Researcher: The target is 30S ribosomal protein S9 from the Microgenomates group, with this sequence: MPSTSSKTGKIHSFAAGRRKSSVASVRLMPAKEDWIINNKKFTDYFNMPGAKVRYEKPFEVTKTLGKYSVSVRANGGGQTGQLDAVVLGISRALVELKADYKTLLKQEGLLTRDPRTRQRRNVGMAGKSRRKKSSPKR

The starting minibinder is: SARERLDEAYEVLDSFVENGELEDIEELIELLLESEKYAEYREEIERRGRRFLREYRRLRRRRHQ

Predicted starting complex, target first:
Amino acid sequence: MPSTSSKTGKIHSFAAGRRKSSVASVRLMPAKEDWIINNKKFTDYFNMPGAKVRYEKPFEVTKTLGKYSVSVRANGGGQTGQLDAVVLGISRALVELKADYKTLLKQEGLLTRDPRTRQRRNVGMAGKSRRKKSSPKR
Amino acid sequence: SARERLDEAYEVLDSFVENGELEDIEELIELLLESEKYAEYREEIERRGRRFLREYRRLRRRRHQ
């Protein structure tokens, strides 16, 4: 009985995300579940620097960190692209839960198809040399 | 829009057919069919869902050879 026809019986909301050739199907579940992606823990799957900050960002922005667990199936591309797809999917799933989150997430660029590429270099005016050191020489 | 989100979900299903598990395909189709957001597309989702499942099984026959 408890194992109904699918895992969907415990899902609060779901959404898909896509970034380049990477795709993700994201499901938000009650907080008691582990965060799982492709049958692995998020921390094991996305263990590159800064990944946790990125995939937790939508929950921080909406002040819901700790209220939901995340289950993801991702495919295609590399792990960086998949992370972007997952972040977009999480943001969309949060909006499905509560439309009020849309404004908060949009302000942080979490609902656009490419939040990093569109904006991150523009703040380079403060970046000390954007680190690429292409210094003044040309 | 619901149309754009559904098309993206189909892209996820395409990827799952090639590299995913049957359970992942079935779960996403079920989520789409149960969603009120996609209620006007239920017949389309059912038809496309059957095609995704057929393609998944077809690719498995090749790999089983």

Modeller: Every structure and effect described here is computed rather than measured.

Researcher: The first step makes the binder replacements E11D and V12I. In which direction does binding move?

Modeller: Downward, in the prediction. In the parent, the best design so far, E11 forms a salt bridge with target R18 and V12 rests against target V23, both from helix 1. The variant has no reliable pose. Aspartate may reach less well, or isoleucine may crowd its neighbour, but the pair cannot separate these causes. Neither is kept.

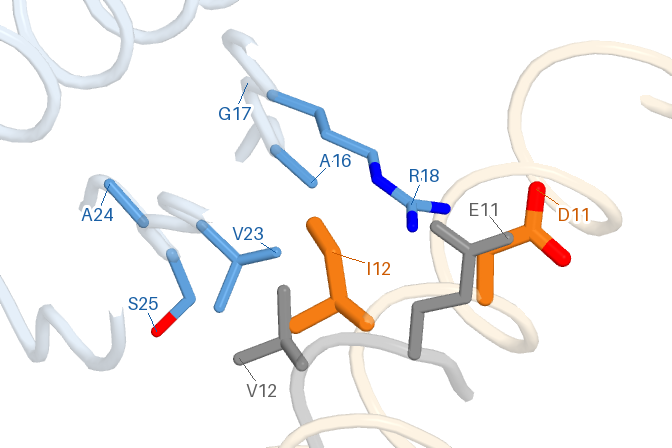
E11D and V12I near target R18 and V23, with old side chains gray, new ones orange and target residues blue. In every panel, a dashed line is a polar contact in that particular model; some don't hold up in repeat predictions, and the text doesn't count them.

Researcher: After D24N, does binding go up or down?

Modeller: It is predicted to go down. D24, in helix 2, forms a salt bridge with target R73. Neutral asparagine still touches R73 but offers a hydrogen bond instead. Binder N19 gains a hydrogen bond to target N75, apparently too little to offset the lost charge pairing. D24 stays.

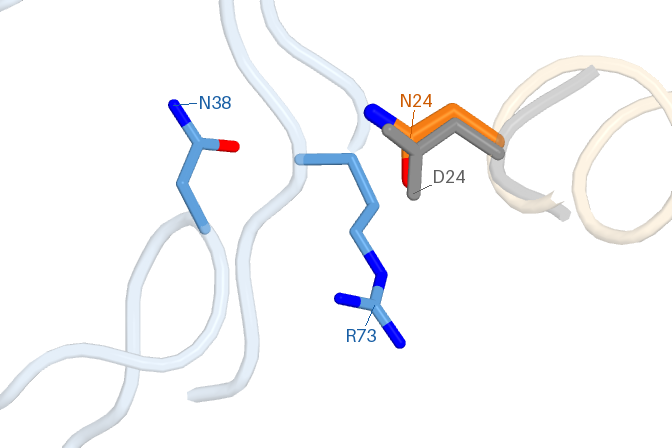
D24N near target R73 and N38, with the old binder laid onto the new pose.

Researcher: What consequence does L32I have?

Modeller: Modelled binding becomes much weaker. L32, in helix 2, lies against target F14, and the variant cannot be placed with confidence. Isoleucine is just as large and hydrophobic but branches nearer the backbone, which suggests that shape matters here. The parent stands.

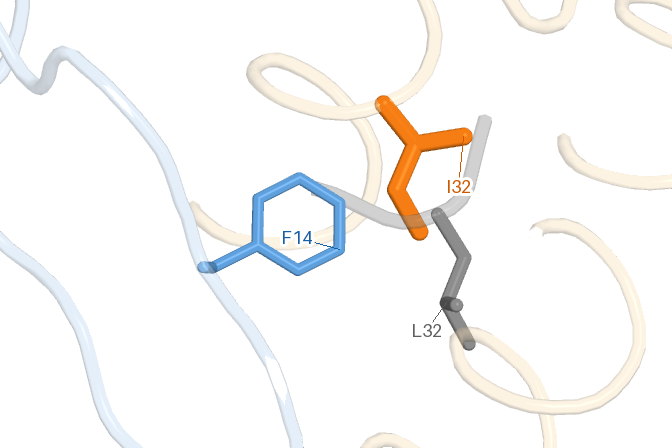
L32I beside target F14.

Researcher: If the binder carried K37E, would binding get stronger or weaker?

Modeller: It would be expected to weaken. K37, in the loop after helix 2, forms a salt bridge with target E96. No dependable pose emerges for the variant, but reversing the charge plausibly turns attraction into repulsion. K37 is retained.

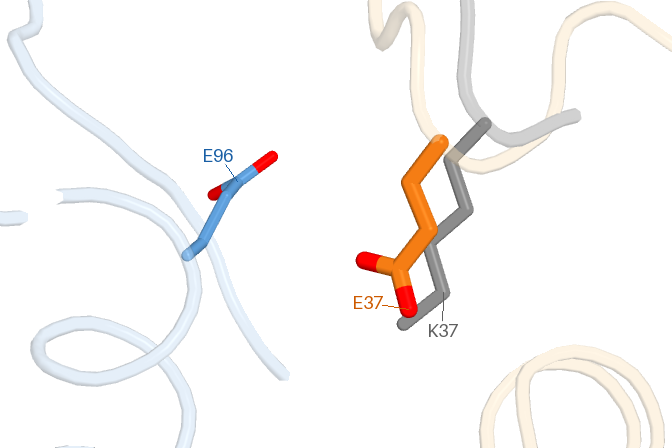
K37E beside target E96.

Researcher: For E27I with L32F, which way does binding move?

Modeller: Predicted binding deteriorates sharply. In the parent, E27 pairs with the positive charge of target R27, while L32 meets target F14. Isoleucine cannot make that salt bridge, and phenylalanine may be too bulky, though without a trustworthy pose both explanations are inferences. Both replacements are dropped.

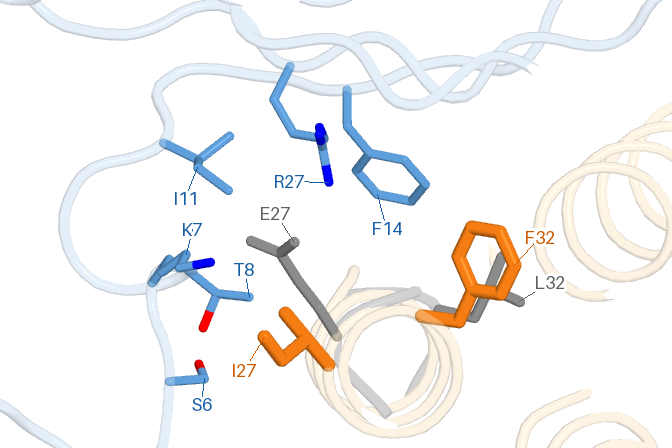
E27I and L32F near target R27 and F14, with the variant laid onto the parent's pose.

Researcher: After F16D and L31T, does binding rise or fall?

Modeller: It falls a long way in the prediction. Binder F16 covers target S25, R73 and N75, and binder L31 nestles among target T8, I11, F14 and R27. The variant's placement is uncertain. Smaller, polar side chains probably give up packing on both helices, though the share of each is unknown. The parent is unchanged.

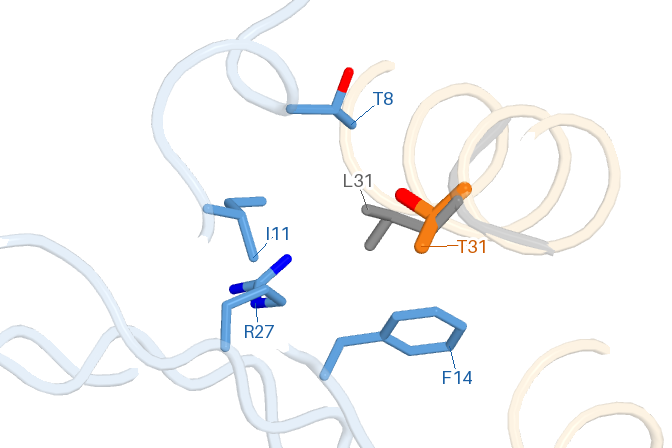
L31T near target T8, I11, F14 and R27, with the variant laid onto the parent's pose.

Researcher: What does R5M do to binding?

Modeller: Computed binding becomes stronger. R5, in helix 1, lies against target R92, bringing two positive charges close together. Methionine keeps that contact with a long, neutral side chain, which likely relieves the repulsion. This variant becomes the parent.

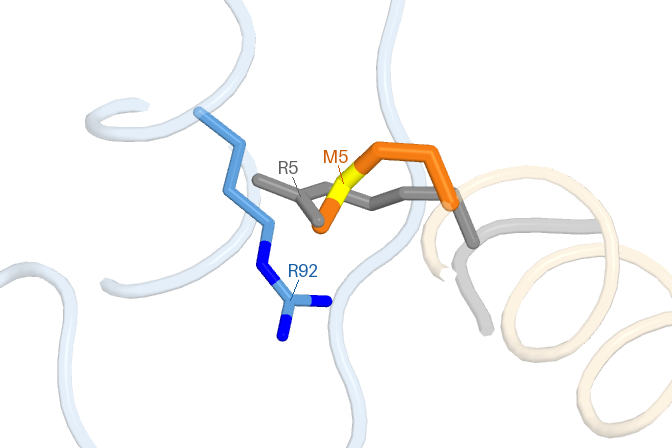
R5M beside target R92.

Researcher: If this parent carried S15N, would binding strengthen or weaken?

Modeller: It is predicted to weaken. S15, in helix 1, touches target V23 and hydrogen-bonds with target N75, including through the backbone. Asparagine keeps the V23 contact but loses the bonding to N75, which may explain the decline. It is not adopted at this step.

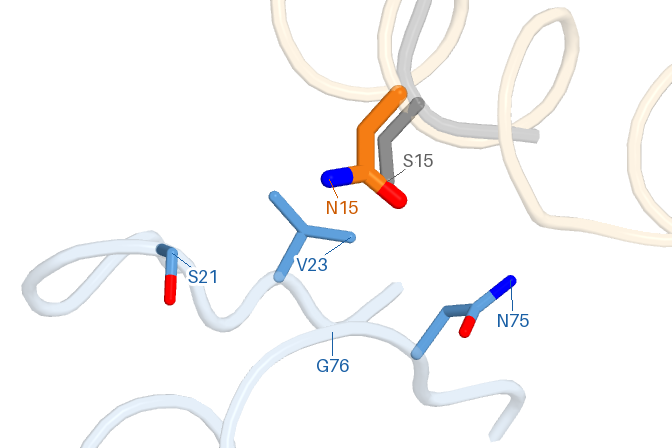
S15N near target V23 and N75.

Researcher: For L32F alone, what is the direction of any change?

Modeller: Steeply downward, as modelled. Leucine's contact with target F14 gives way to an uncertain pose, so L32F is damaging even without E27I. The aromatic ring may not fit the space that leucine fills. L32 stays.

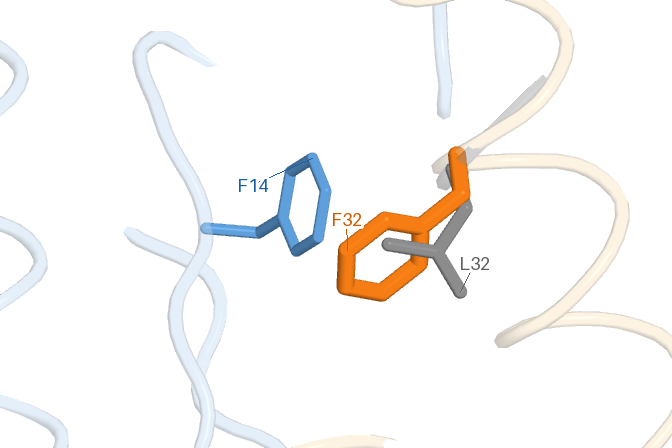
L32F beside target F14, with the variant laid onto the parent's pose.

Researcher: After N19D and L32E, does binding go up or down?

Modeller: Predicted binding goes far down. Binder N19 only grazes target N75, whereas L32 sits against target F14. The variant yields no reliable pose. A charge beside that hydrophobic ring is a plausible cause, given the other results at position 32, but N19D may contribute. Neither is carried forward.

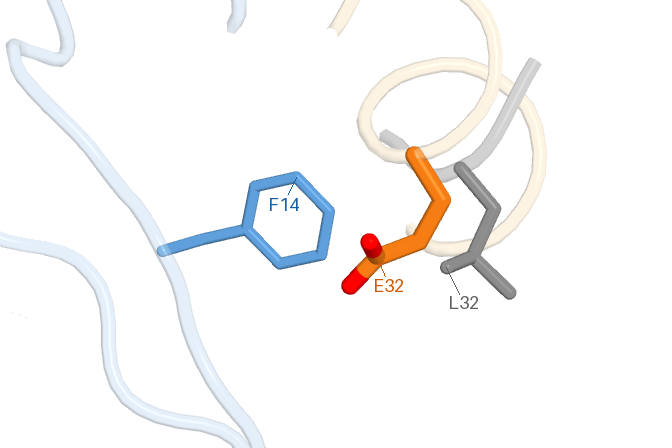
L32E beside target F14, with the variant laid onto the parent's pose.

Researcher: What consequence does D24N have now that the parent carries M5?

Modeller: Modelled binding again becomes weaker. The salt bridge to target R73 is reduced to a hydrogen bond. The pose shifts and binder E27 picks up a salt bridge with R73, but that seemingly does not make up for a charge at position 24. Aspartate remains.

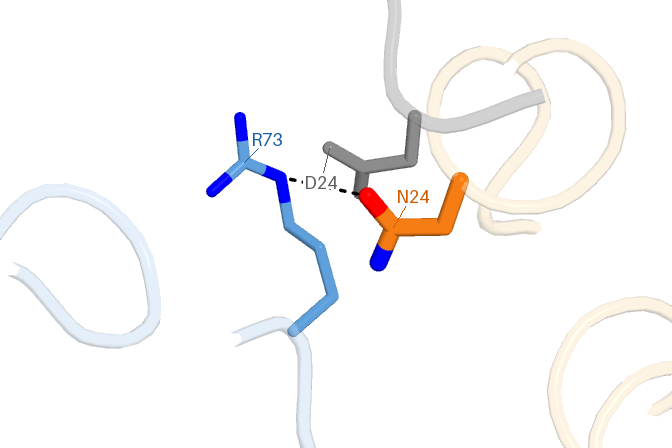
D24N beside target R73.

Researcher: If the binder carried A9H and S15N together, would binding get stronger or weaker?

Modeller: It would get much stronger, by the prediction. A9, in helix 1, hardly reaches target A16, while histidine spreads across F14, A15 and A16 on the target's strand. The pose shifts, with N15 touching target V23 and hydrogen-bonding to target N75. The backbone hydrogen bond to N75 now comes from binder N19 instead of position 15, and binder E8 gains a salt bridge with target R18.

Because S15N alone sets this same parent back, the gain points to A9H, probably through filling space that alanine leaves open. Whether N15 helps once H9 is present is unknown. Both replacements enter the parent.

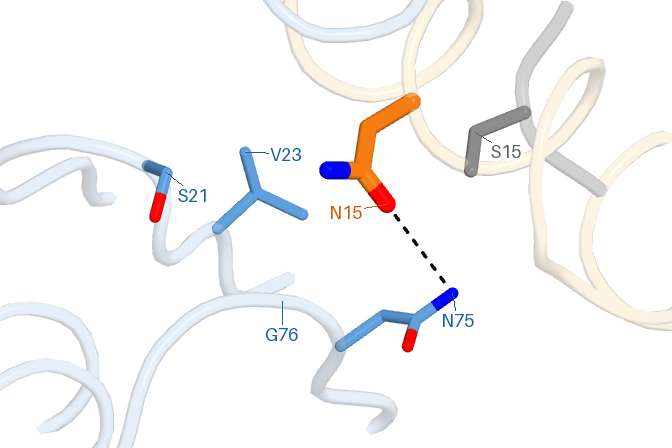
S15N near target S21, V23, N75 and G76.

Researcher: For E18K with S35M, which way does binding go?

Modeller: It deteriorates greatly in the prediction. Binder E18 has no lasting target contact, while S35, in the loop, rests on target F14. The variant cannot be placed reliably. Methionine may crowd F14, or the charge reversal may disturb helix 1 indirectly. Both are discarded.

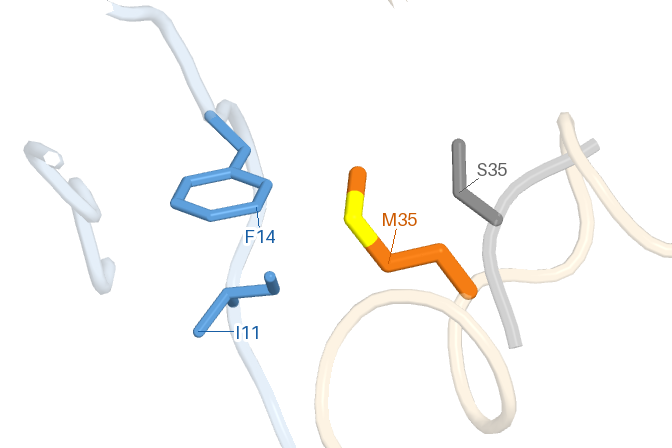
S35M near target I11 and F14.

Researcher: After H9M and E30N, does binding rise or fall?

Modeller: Computed binding falls sharply. Methionine touches target F14, A15 and A16, as histidine does. However, binder position 30 loses its hydrogen bond to target S5, and binder Y38 comes away from F14. These contacts do not settle which replacement causes so large a drop. The parent keeps H9 and E30.

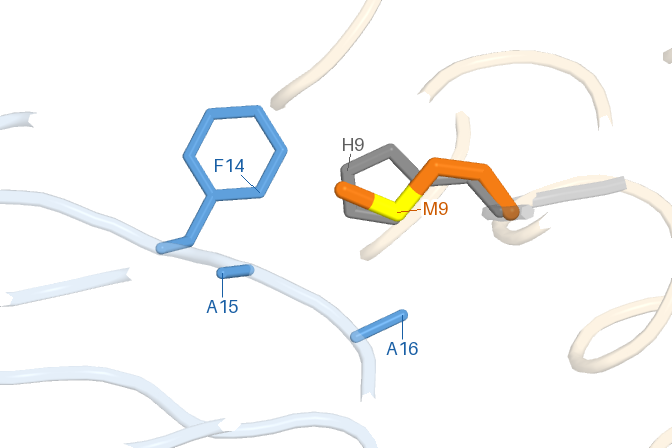
H9M against target F14, A15 and A16.

Researcher: What do E8Y and L31H do to binding?

Modeller: Predicted binding becomes far weaker. In a different pose, Y8 still touches target R92 and hydrogen-bonds to the backbone of target A16, but E8's salt bridges to R18 and R92 are gone. H31 trades leucine's packing on target T8, I11 and R27 for contact with S13 and hydrogen bonds to E96 and the I11 backbone, while still meeting F14. The new bonds apparently cannot repay those losses, and neither replacement is kept.

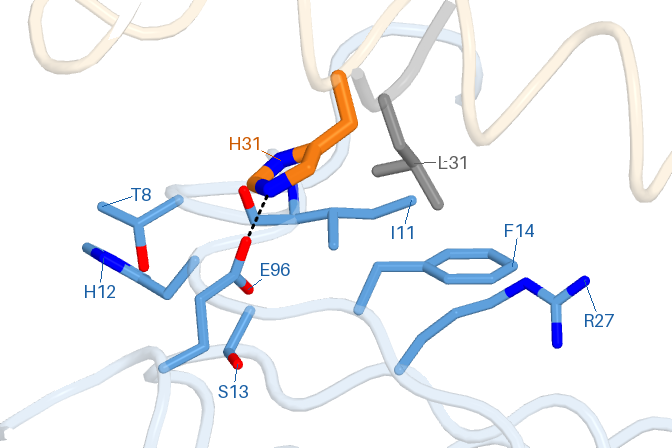
L31H among target I11, S13, F14 and E96.

Researcher: If the binder carried D24Q, would binding strengthen or weaken?

Modeller: It would be expected to weaken. Glutamine still lies against target R73 and hydrogen-bonds to target R27, but the salt bridge disappears, as does binder N19's backbone bond to target N75. As with asparagine, the missing negative charge is the likely reason. D24 stays.

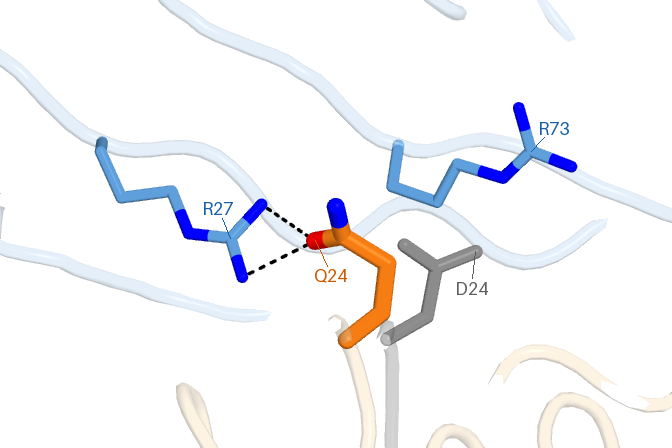
D24Q near target R27 and R73.

Researcher: Which design is best overall?

Modeller: The one carrying R5M, A9H and S15N. It has a confidently modelled interface and is predicted to bind far better than the start: SAREMLDEHYEVLDNFVENGELEDIEELIELLLESEKYAEYREEIERRGRRFLREYRRLRRRRHQ

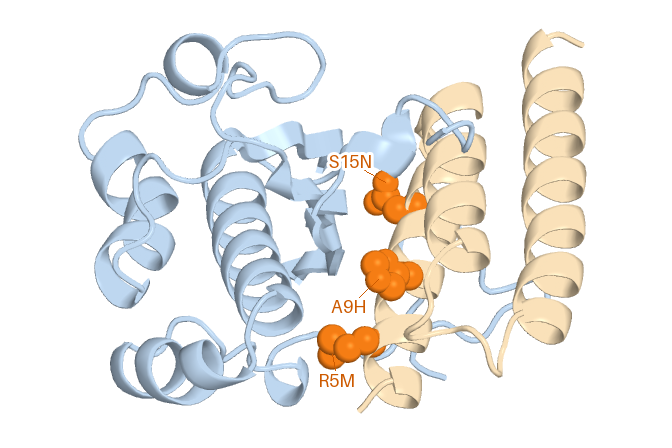
The final complex, with the target pale blue, the binder pale orange and the side chains of R5M, A9H and S15N as orange spheres.

Researcher: What does this target want from a binder?

Modeller: The predictions favor close packing around target F14, supplied by binder H9, L28, L31, L32, S35 and Y38. The evidence is clearest for leucine at 32 and for histidine over alanine at 9. Nearby, binder V12 and F16 cover target V23, while N15 and N19 bond to target N75, though asparagine at 15 is supported only alongside H9.

They also favor complementary charges: aspartate at 24 for target R73, lysine at 37 for target E96, and neutral methionine at 5 beside target R92. Glutamates at 8 and 27 pair with target arginines too, although they are replaced only in combination.

They disfavor a positive charge at 5, a negative one at 37, neutral amides at 24, and isoleucine or phenylalanine at 32. Paired replacements also caution, less decisively, against polar side chains at 16, 31 and 32 and extra bulk at 35.